# Mutating an antibody Fv against a Bacillota SCP domain-containing protein

Target, an SCP domain-containing protein from Bacillota: MAELVNAERLAAGLQPLRLDPGLSRVARLKSRDFVTGGYFGHESPTYGSPFEMMKQFGFTYRMAGENIALGHRTPEQVHEAWMNSPGHRSNILNPDFDTIGVGYYEYGWTQMFIQSR

Starting antibody Fv: VH: DVQLQESGPSLVKPSQTLSLTCSVTGDSISSDDWSWIRKFPGNRLEYMGYVLITGKPIYNPSLKSRISITRDTSKNQYYLDLNSVTTEDTATYYCANLDLDYWGQGTLVTVSA VL: DIVLTQSPATLSVTPGNSVSLSCRASQSVGAVLHWYQQKSHESPRLLIKAADTLESGIPSRFSGSGSGTDFTLSINSVETEDFGMYFCQQRRNRLSTFGGGTKLEIK

Co-folded model of the target and the binder:
Amino acid sequence: MAELVNAERLAAGLQPLRLDPGLSRVARLKSRDFVTGGYFGHESPTYGSPFEMMKQFGFTYRMAGENIALGHRTPEQVHEAWMNSPGHRSNILNPDFDTIGVGYYEYGWTQMFIQSR
Amino acid sequence: DVQLQESGPSLVKPSQTLSLTCSVTGDSISSDDWSWIRKFPGNRLEYMGYVLITGKPIYNPSLKSRISITRDTSKNQYYLDLNSVTTEDTATYYCANLDLDYWGQGTLVTVSA
Amino acid sequence: DIVLTQSPATLSVTPGNSVSLSCRASQSVGAVLHWYQQKSHESPRLLIKAADTLESGIPSRFSGSGSGTDFTLSINSVETEDFGMYFCQQRRNRLSTFGGGTKLEIK
């Protein structure tokens, strides 16, 4: 959840990310895509890369990132798993991101991060 | 409060094309993926296919060259065309979103000479 | 194709008793299995999504469990409005399939 991300960022001395409702819709579509699409990965057979997907849905950015997970039952479980993964943690704690979208679909979890400037 | 409503003929002759319209209110059809499902006599359900938010259709392989699902975003409608029908295509046809939490009322289509 | 086999085909129950309905997949679907109710002359109604998540507005007497290939829909203390058809559905690999259904009827 965005609140858990922002608690981590504040504890690390970083600015909180703005939760964007539109980017969160894109993140939910990503979760639905890999849950129903029989794959788990950043590259979607329908939407392409996370970068292509965000652009397709009208987002512009200087930098972007994505965290995905499948199977965790609660936001707290998935957040702990991401924070225990250096690659995922580096997205959550990236000082250059200013915006987050969060998506959930049937135990599929997606975070999308952008630097909007 | 998304609502879906099927419309089209209730009787189609064998070898003709079955054409149905789904009218959607309460949301834009460009915001989701949209499905066609049918229920045969004897209560068997078949997922016929869907049209993605991008406009690309995904079809059940058993219907492959006979089926077409299209949409018109300006009318907020999407369509089913099923070619070369036989009496085995007699069913109640439903439109629904991909998640199947919003369904139309269903329309019975009989294929009979 | 993933075949879903529902059992029993018909289940007779006295209101107030509890029942379990089985759905078995021919290969693993993970948790991407859903349960629907269809009463006579009505559209199907989503009950349980992702094996065990109760859809909003569905009574708490309904519950789902299972993963992989074996799934169960449970109804505690069946009420008269619960009689009808129950279907499982999987949506793995974009091609969705339904089980053959279980008819829940009054004993």

Numbering runs sequentially along each chain and follows no antibody scheme. All structures and binding outcomes were computed, and none was measured.

The site included the target's helical residues R28, R32, V35, T36 and F57, the strand residues L70 and Y105, and loops bearing T46, Y47, R73, E106 and Y107. In the starting model, the heavy chain faced target R28, R32, Y47 and F57, while the light chain lay across V35, T36, R73, E106 and Y107.

## Trial 1. Heavy-chain D99K

The predicted effect of heavy-chain D99K on binding, judged against the starting design, was a reduction. This CDR-H3 aspartate had formed salt bridges with target R28 and R32, and had both hydrogen-bonded to and packed against target Y105. The variant could not be placed reliably, but lysine would presumably be repelled by the two arginines. The starting Fv remained the working design.

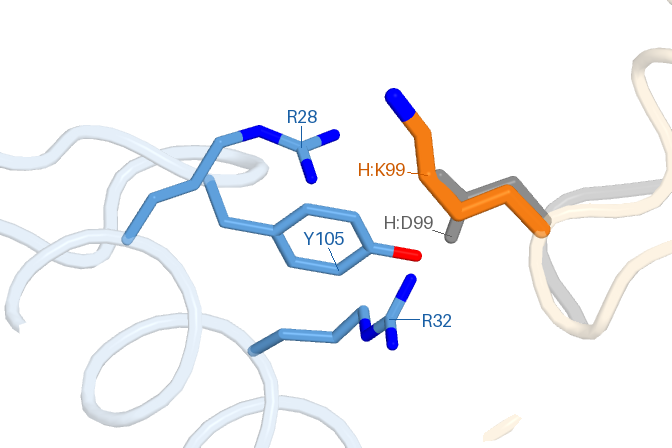
Heavy-chain D99K is laid onto the earlier pose, with the old side chain gray, the new one orange and target R28, R32 and Y105 blue. Each close-up shows one of several predicted models, with close polar atoms joined by dashes; the text goes by what most predictions agree on, which may be fewer bonds.

## Trial 2. Light-chain A50S

Introducing light-chain A50S left predicted affinity about unchanged. In CDR-L2, alanine had rested against target E106 and Y107, whereas serine touched only Y107 and added no hydrogen bond. Either small side chain apparently fitted, and alanine was retained.

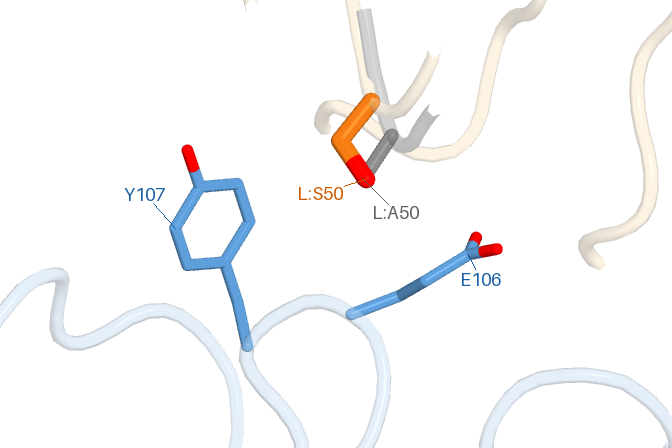
Light-chain A50S is shown with target E106 and Y107.

## Trial 3. Heavy-chain D33G and light-chain R92L

Relative to the working design, heavy-chain D33G with light-chain R92L was predicted to disfavor complex formation. The CDR-H1 aspartate had paired with target R32, while the CDR-L3 arginine had only grazed target F34, V35, T36, G38 and Y39. No dependable pose emerged. Losing the salt bridge was a plausible cause, but the two mutations were not separated, and both were dropped.

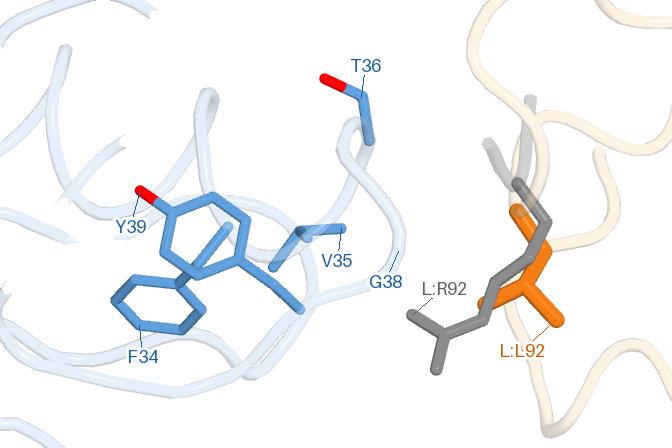
Light-chain R92L is laid onto the earlier pose beside target F34, V35, T36, G38 and Y39.

## Trial 4. Light-chain D52A

The light-chain D52A variant was evaluated; the predicted verdict was detrimental. This CDR-L2 aspartate had made a salt bridge with target R73 and a hydrogen bond to target Y107. The variant's placement was uncertain, but a methyl side chain can supply neither interaction, which probably explained the decline. Aspartate stayed.

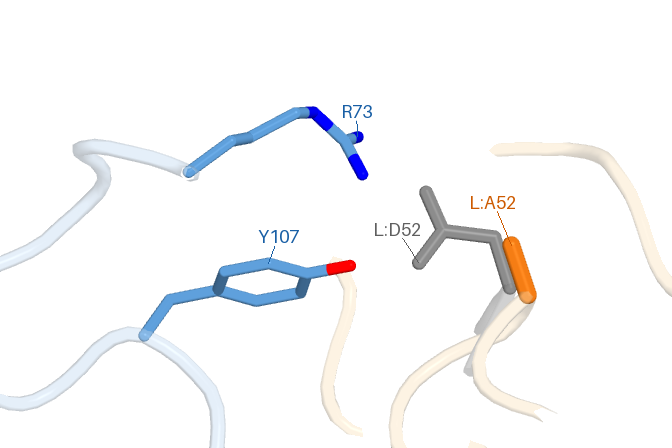
Light-chain D52A is shown with target R73 and Y107.

## Trial 5. Heavy-chain D99W and light-chain R94N

Evaluated heavy-chain D99W with light-chain R94N. Predicted verdict: loss. The aspartate had engaged target R28, R32 and Y105. The CDR-L3 arginine had formed a salt bridge with target D33, a hydrogen bond to T46, a backbone hydrogen bond with T36 and a contact with G37. The new contacts could not be established. Each mutation removed a complementary charge, so either could have been responsible, and neither was kept.

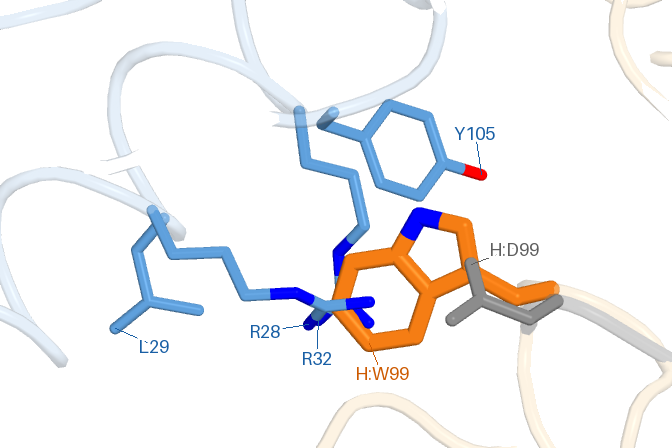
Heavy-chain D99W is laid onto the earlier pose beside target R28, L29, R32 and Y105.

## Trial 6. Heavy-chain D32P

Judged against the working design, the effect of heavy-chain D32P was a reduction in predicted binding. This CDR-H1 aspartate had formed a salt bridge with target R32. Proline removed the charge and may also have distorted the loop, though there was no trustworthy pose in which to check. The mutation was discarded.

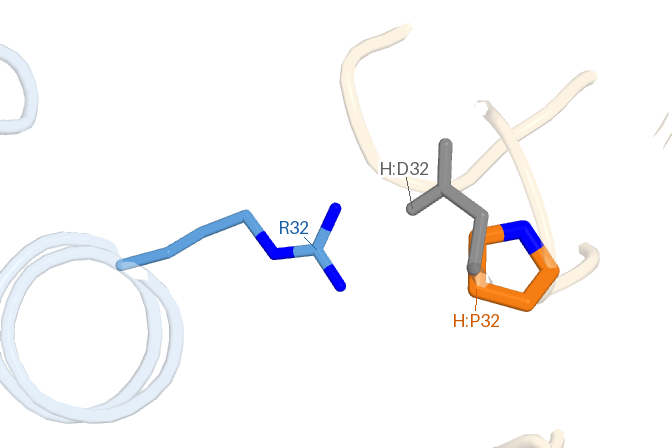
Heavy-chain D32P is shown with target R32.

## Trial 7. Heavy-chain I53N and light-chain D52L

Introducing heavy-chain I53N and light-chain D52L decreased predicted affinity. The CDR-H2 isoleucine had lain against target Y47 and F57, an aromatic patch likely to suit polar asparagine less well. Leucine, like alanine earlier, could not replace the aspartate's bonds to target R73 and Y107. The complex was poorly defined, and the heavy-chain mutation's own cost remained unknown. Both were set aside.

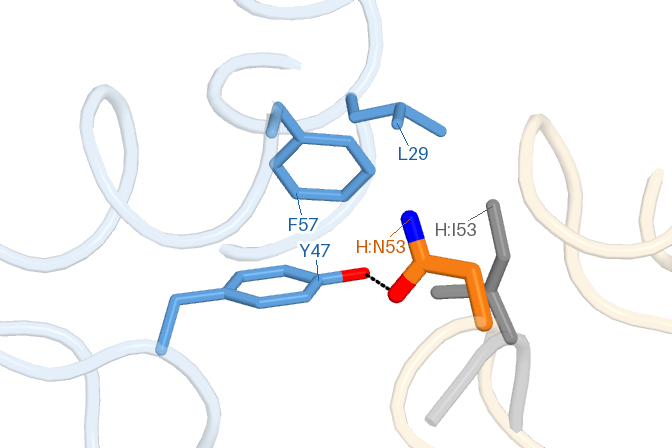
Heavy-chain I53N is shown with target L29, Y47 and F57.

## Trial 8. Heavy-chain L98W and light-chain N93S

Relative to the working design, heavy-chain L98W with light-chain N93S seemed to disfavor complex formation in the model. The CDR-H3 leucine had leaned on target R32, and the CDR-L3 asparagine had shared a backbone hydrogen bond with target T36. No convincing pose was found. Tryptophan may have been too bulky, or serine may have altered the loop's shape. Neither was carried forward.

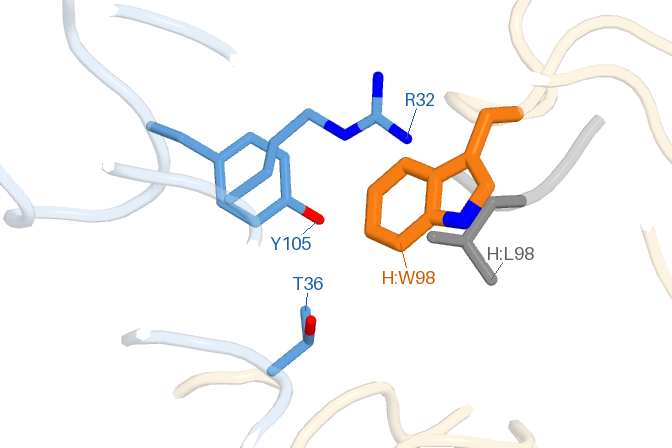
Heavy-chain L98W is shown with target R32, T36 and Y105.

## Trial 9. Heavy-chain D32T and D99T

The variant with heavy-chain D32T and D99T was evaluated; the computed verdict was detrimental. Both aspartates had paired with target R32, and heavy-chain D99 had also reached target R28 and Y105. The variant's geometry was unresolved. Threonine can hydrogen-bond but is uncharged, which suggested that polarity alone was insufficient at one or both positions. Both aspartates stayed.

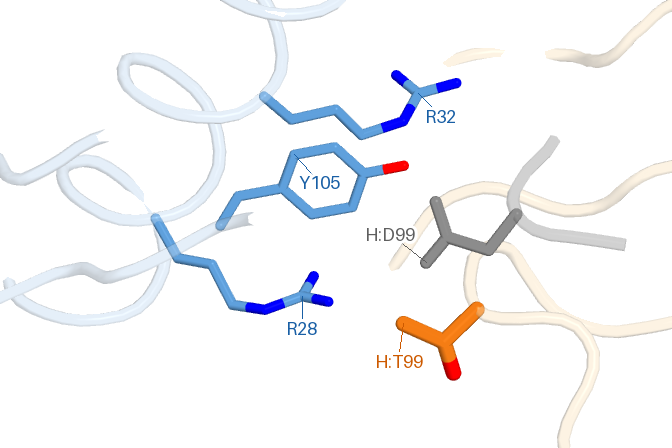
Heavy-chain D99T is shown with target R28, R32 and Y105.

## Trial 10. Light-chain R94A

Evaluated light-chain R94A. Predicted verdict: loss. Alanine could in principle keep the backbone bond with target T36, but not the salt bridge with target D33 or a side-chain hydrogen bond to T46. Although no reliable complex was obtained, this single mutation implied that the long, charged side chain mattered. Arginine was retained.

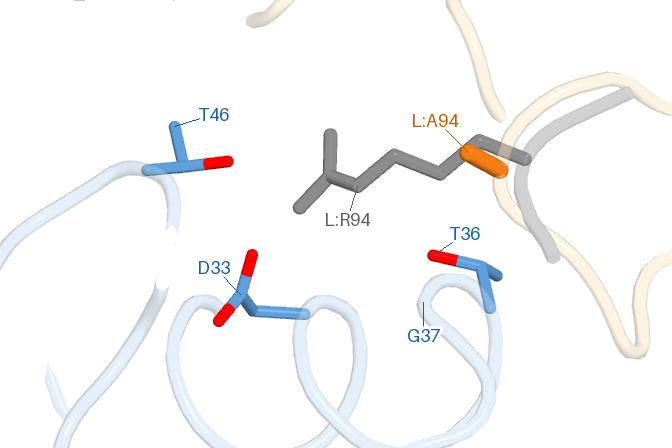
Light-chain R94A is shown with target D33, T36, G37 and T46.

## Trial 11. Heavy-chain L98F

The predicted effect of heavy-chain L98F on binding, judged against the working design, was a large improvement. Leucine had packed against target R32 alone, whereas phenylalanine reached both R32 and T36. A flat ring can lie along an arginine and cover a threonine methyl group, so it probably filled this space better. The larger tryptophan had accompanied a decline, though alongside a second mutation.

Elsewhere, heavy-chain T54 lost its packing against target Y47, and light-chain R91 lost its salt bridge with target E106. Heavy-chain L98F entered the working design.

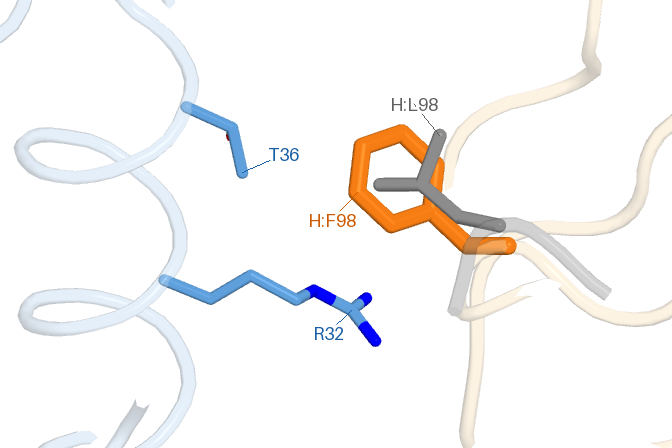
Heavy-chain L98F is shown with target R32 and T36.

## Trial 12. Light-chain T53I

Introducing light-chain T53I increased predicted affinity. The CDR-L2 threonine had hydrogen-bonded to target Y107, and isoleucine instead packed against both E106 and Y107. Light-chain K49 also came to rest on target E106, while light-chain R91 lost its packing against target T36. Covering the tyrosine ring and the glutamate's carbon atoms was apparently worth more than the hydrogen bond. The mutation was carried forward.

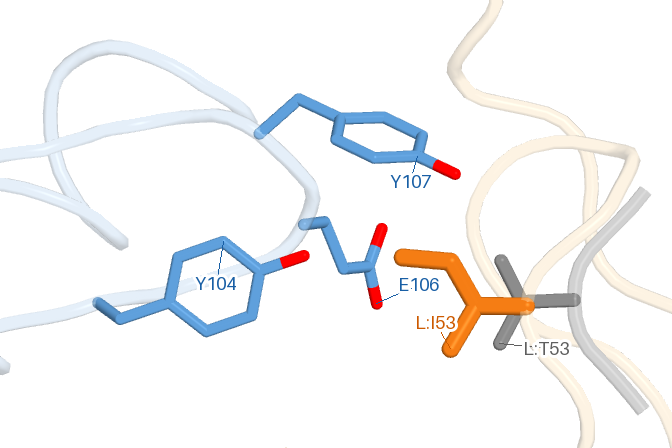
Light-chain T53I is shown with target Y104, E106 and Y107.

## Trial 13. Heavy-chain D32Y

Relative to the working design, heavy-chain D32Y was predicted to strongly disfavor complex formation. Tyrosine gave up the salt bridge with target R32 and found no lasting contact. Heavy-chain D99 also lost its bridge to that arginine, and packing lapsed between heavy-chain I53 and target Y47 and between light-chain H34 and target E106.

Regained bonds from heavy-chain D99 to target Y105 and from light-chain R94 to target D33 did not compensate. Together with the proline and threonine variants, this pointed to a need for negative charge here, and aspartate was kept.

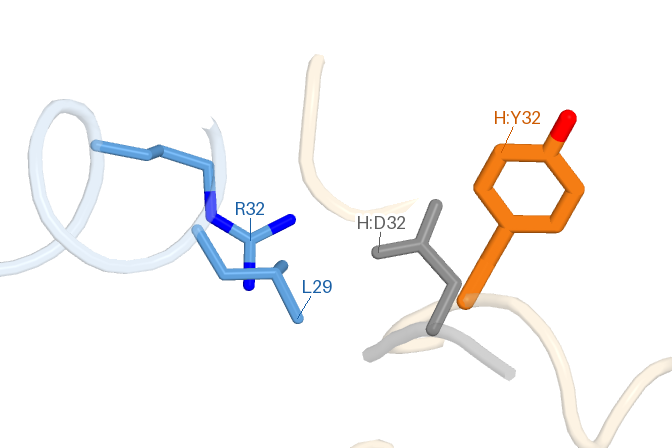
Heavy-chain D32Y is shown with target L29 and R32.

## Trial 14. Light-chain G30D and A31H

The variant with light-chain G30D and A31H was evaluated; the predicted verdict was beneficial. Neither CDR-L1 position had touched the target consistently, and the new aspartate still did not. Histidine, however, packed against target L70 and Y107 and hydrogen-bonded to the backbone of E106. Its polar ring offered a plausible explanation, but the paired trial could not assign credit. Both mutations joined the working design.

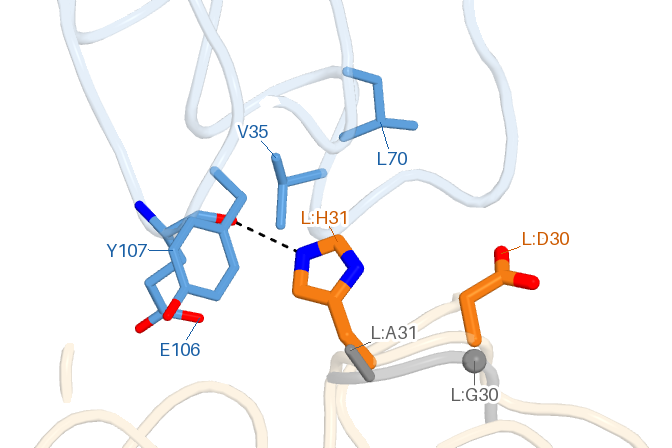
Light-chain A31H and G30D are shown with target V35, L70, E106 and Y107.

## Trial 15. Light-chain E55V

Evaluated light-chain E55V. Predicted verdict: neutral. Neither side chain at this CDR-L2 position made a persistent target contact, which probably explained the tolerance. Elsewhere, heavy-chain D99 gained packing against target Y105, and light-chain H34 lost its hydrogen bond to target E106. Glutamate was retained.

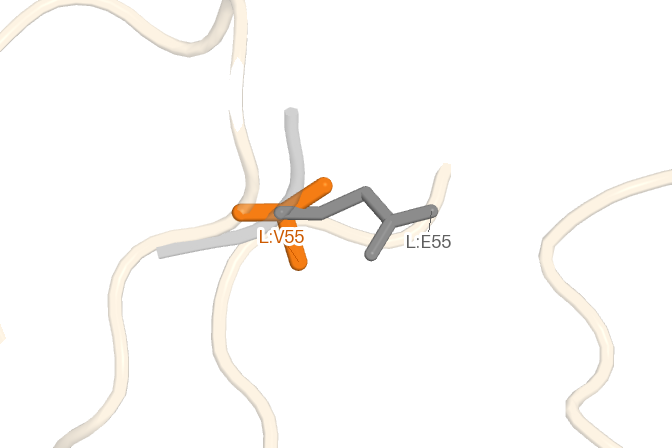
Light-chain E55V is shown with no target residue near enough to draw.

## Trial 16. Heavy-chain T54F and D99Y

The effect of heavy-chain T54F with D99Y, judged against the working design, was a large reduction in predicted binding. The CDR-H2 threonine had only brushed target Y47 and Q56, whereas the aspartate had bonded to target R28, R32 and Y105. The variant settled into no clear pose. Lost charge pairing would fit every replacement tried for heavy-chain D99, although the added phenylalanine could also have contributed. Both mutations were dropped.

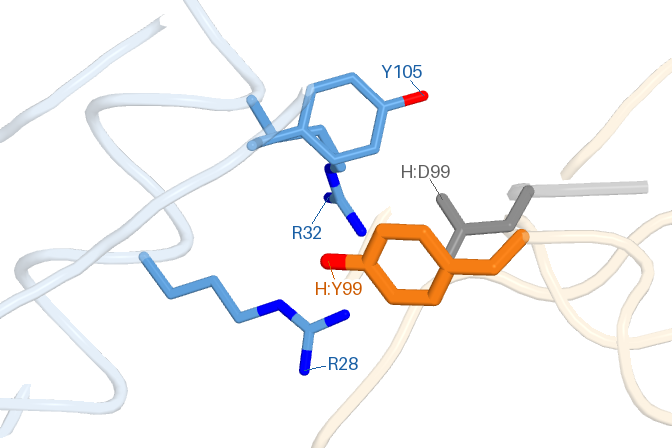
Heavy-chain D99Y is shown with target R28, R32 and Y105.

## Trial 17. Light-chain V32L

Introducing light-chain V32L sharply decreased predicted affinity. This CDR-L1 residue packed against target V35 both before and after, but light-chain R92 lost its hydrogen bonds to the backbone of target F34 and V35. The longer leucine may have nudged the surfaces apart enough to break those bonds. Valine stayed.

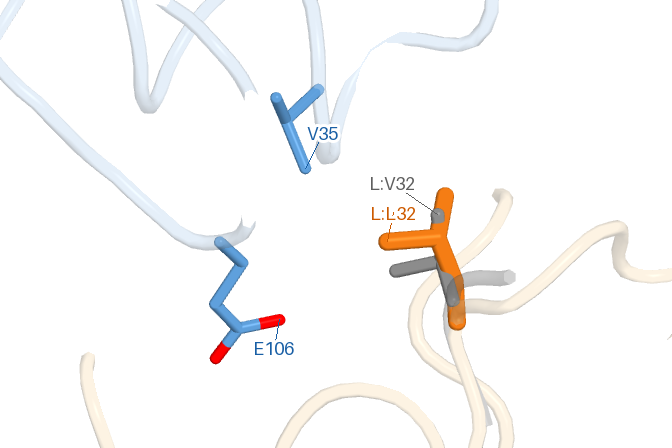
Light-chain V32L is shown with target V35 and E106.

## The final design

The best design came from trial 14 and carried heavy-chain L98F with light-chain G30D, A31H and T53I. It was predicted to bind far better than the starting Fv, with a confidently modelled interface.

Final sequence: VH: DVQLQESGPSLVKPSQTLSLTCSVTGDSISSDDWSWIRKFPGNRLEYMGYVLITGKPIYNPSLKSRISITRDTSKNQYYLDLNSVTTEDTATYYCANFDLDYWGQGTLVTVSA VL: DIVLTQSPATLSVTPGNSVSLSCRASQSVDHVLHWYQQKSHESPRLLIKAADILESGIPSRFSGSGSGTDFTLSINSVETEDFGMYFCQQRRNRLSTFGGGTKLEIK

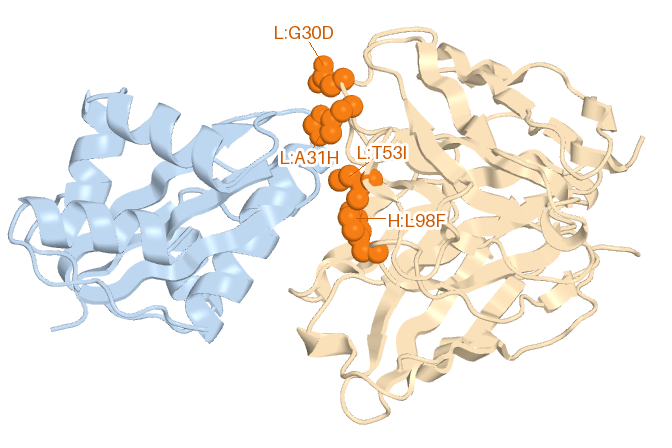
The whole final complex is shown with the target pale blue, the binder pale orange and the side chains that differ from the start as orange spheres.

## What this target wants from a binder

The predictions favored acidic side chains opposite the target's arginines: heavy-chain D32, D33 and D99 around target R32, with D99 also reaching target R28, and light-chain D52 against target R73. Single mutations supported all of these except heavy-chain D33. Light-chain R94 was also favored, and it bonded to target T36 and T46 in the final model.

Around those charges, the predictions rewarded closer packing: phenylalanine at heavy-chain 98 against target R32 and T36, isoleucine at light-chain 53 against target Y107, and histidine at light-chain 31, tested only with G30D, beside target L70 and Y107. The final model also kept heavy-chain I53 on target Y47 and F57, light-chain H34 on target E106, and light-chain R92 along the backbone of target F34, V35 and G38.

The predictions argued against neutralizing or reversing the interface aspartates, shortening light-chain R94, or enlarging light-chain V32, where even one extra carbon carried a large predicted cost.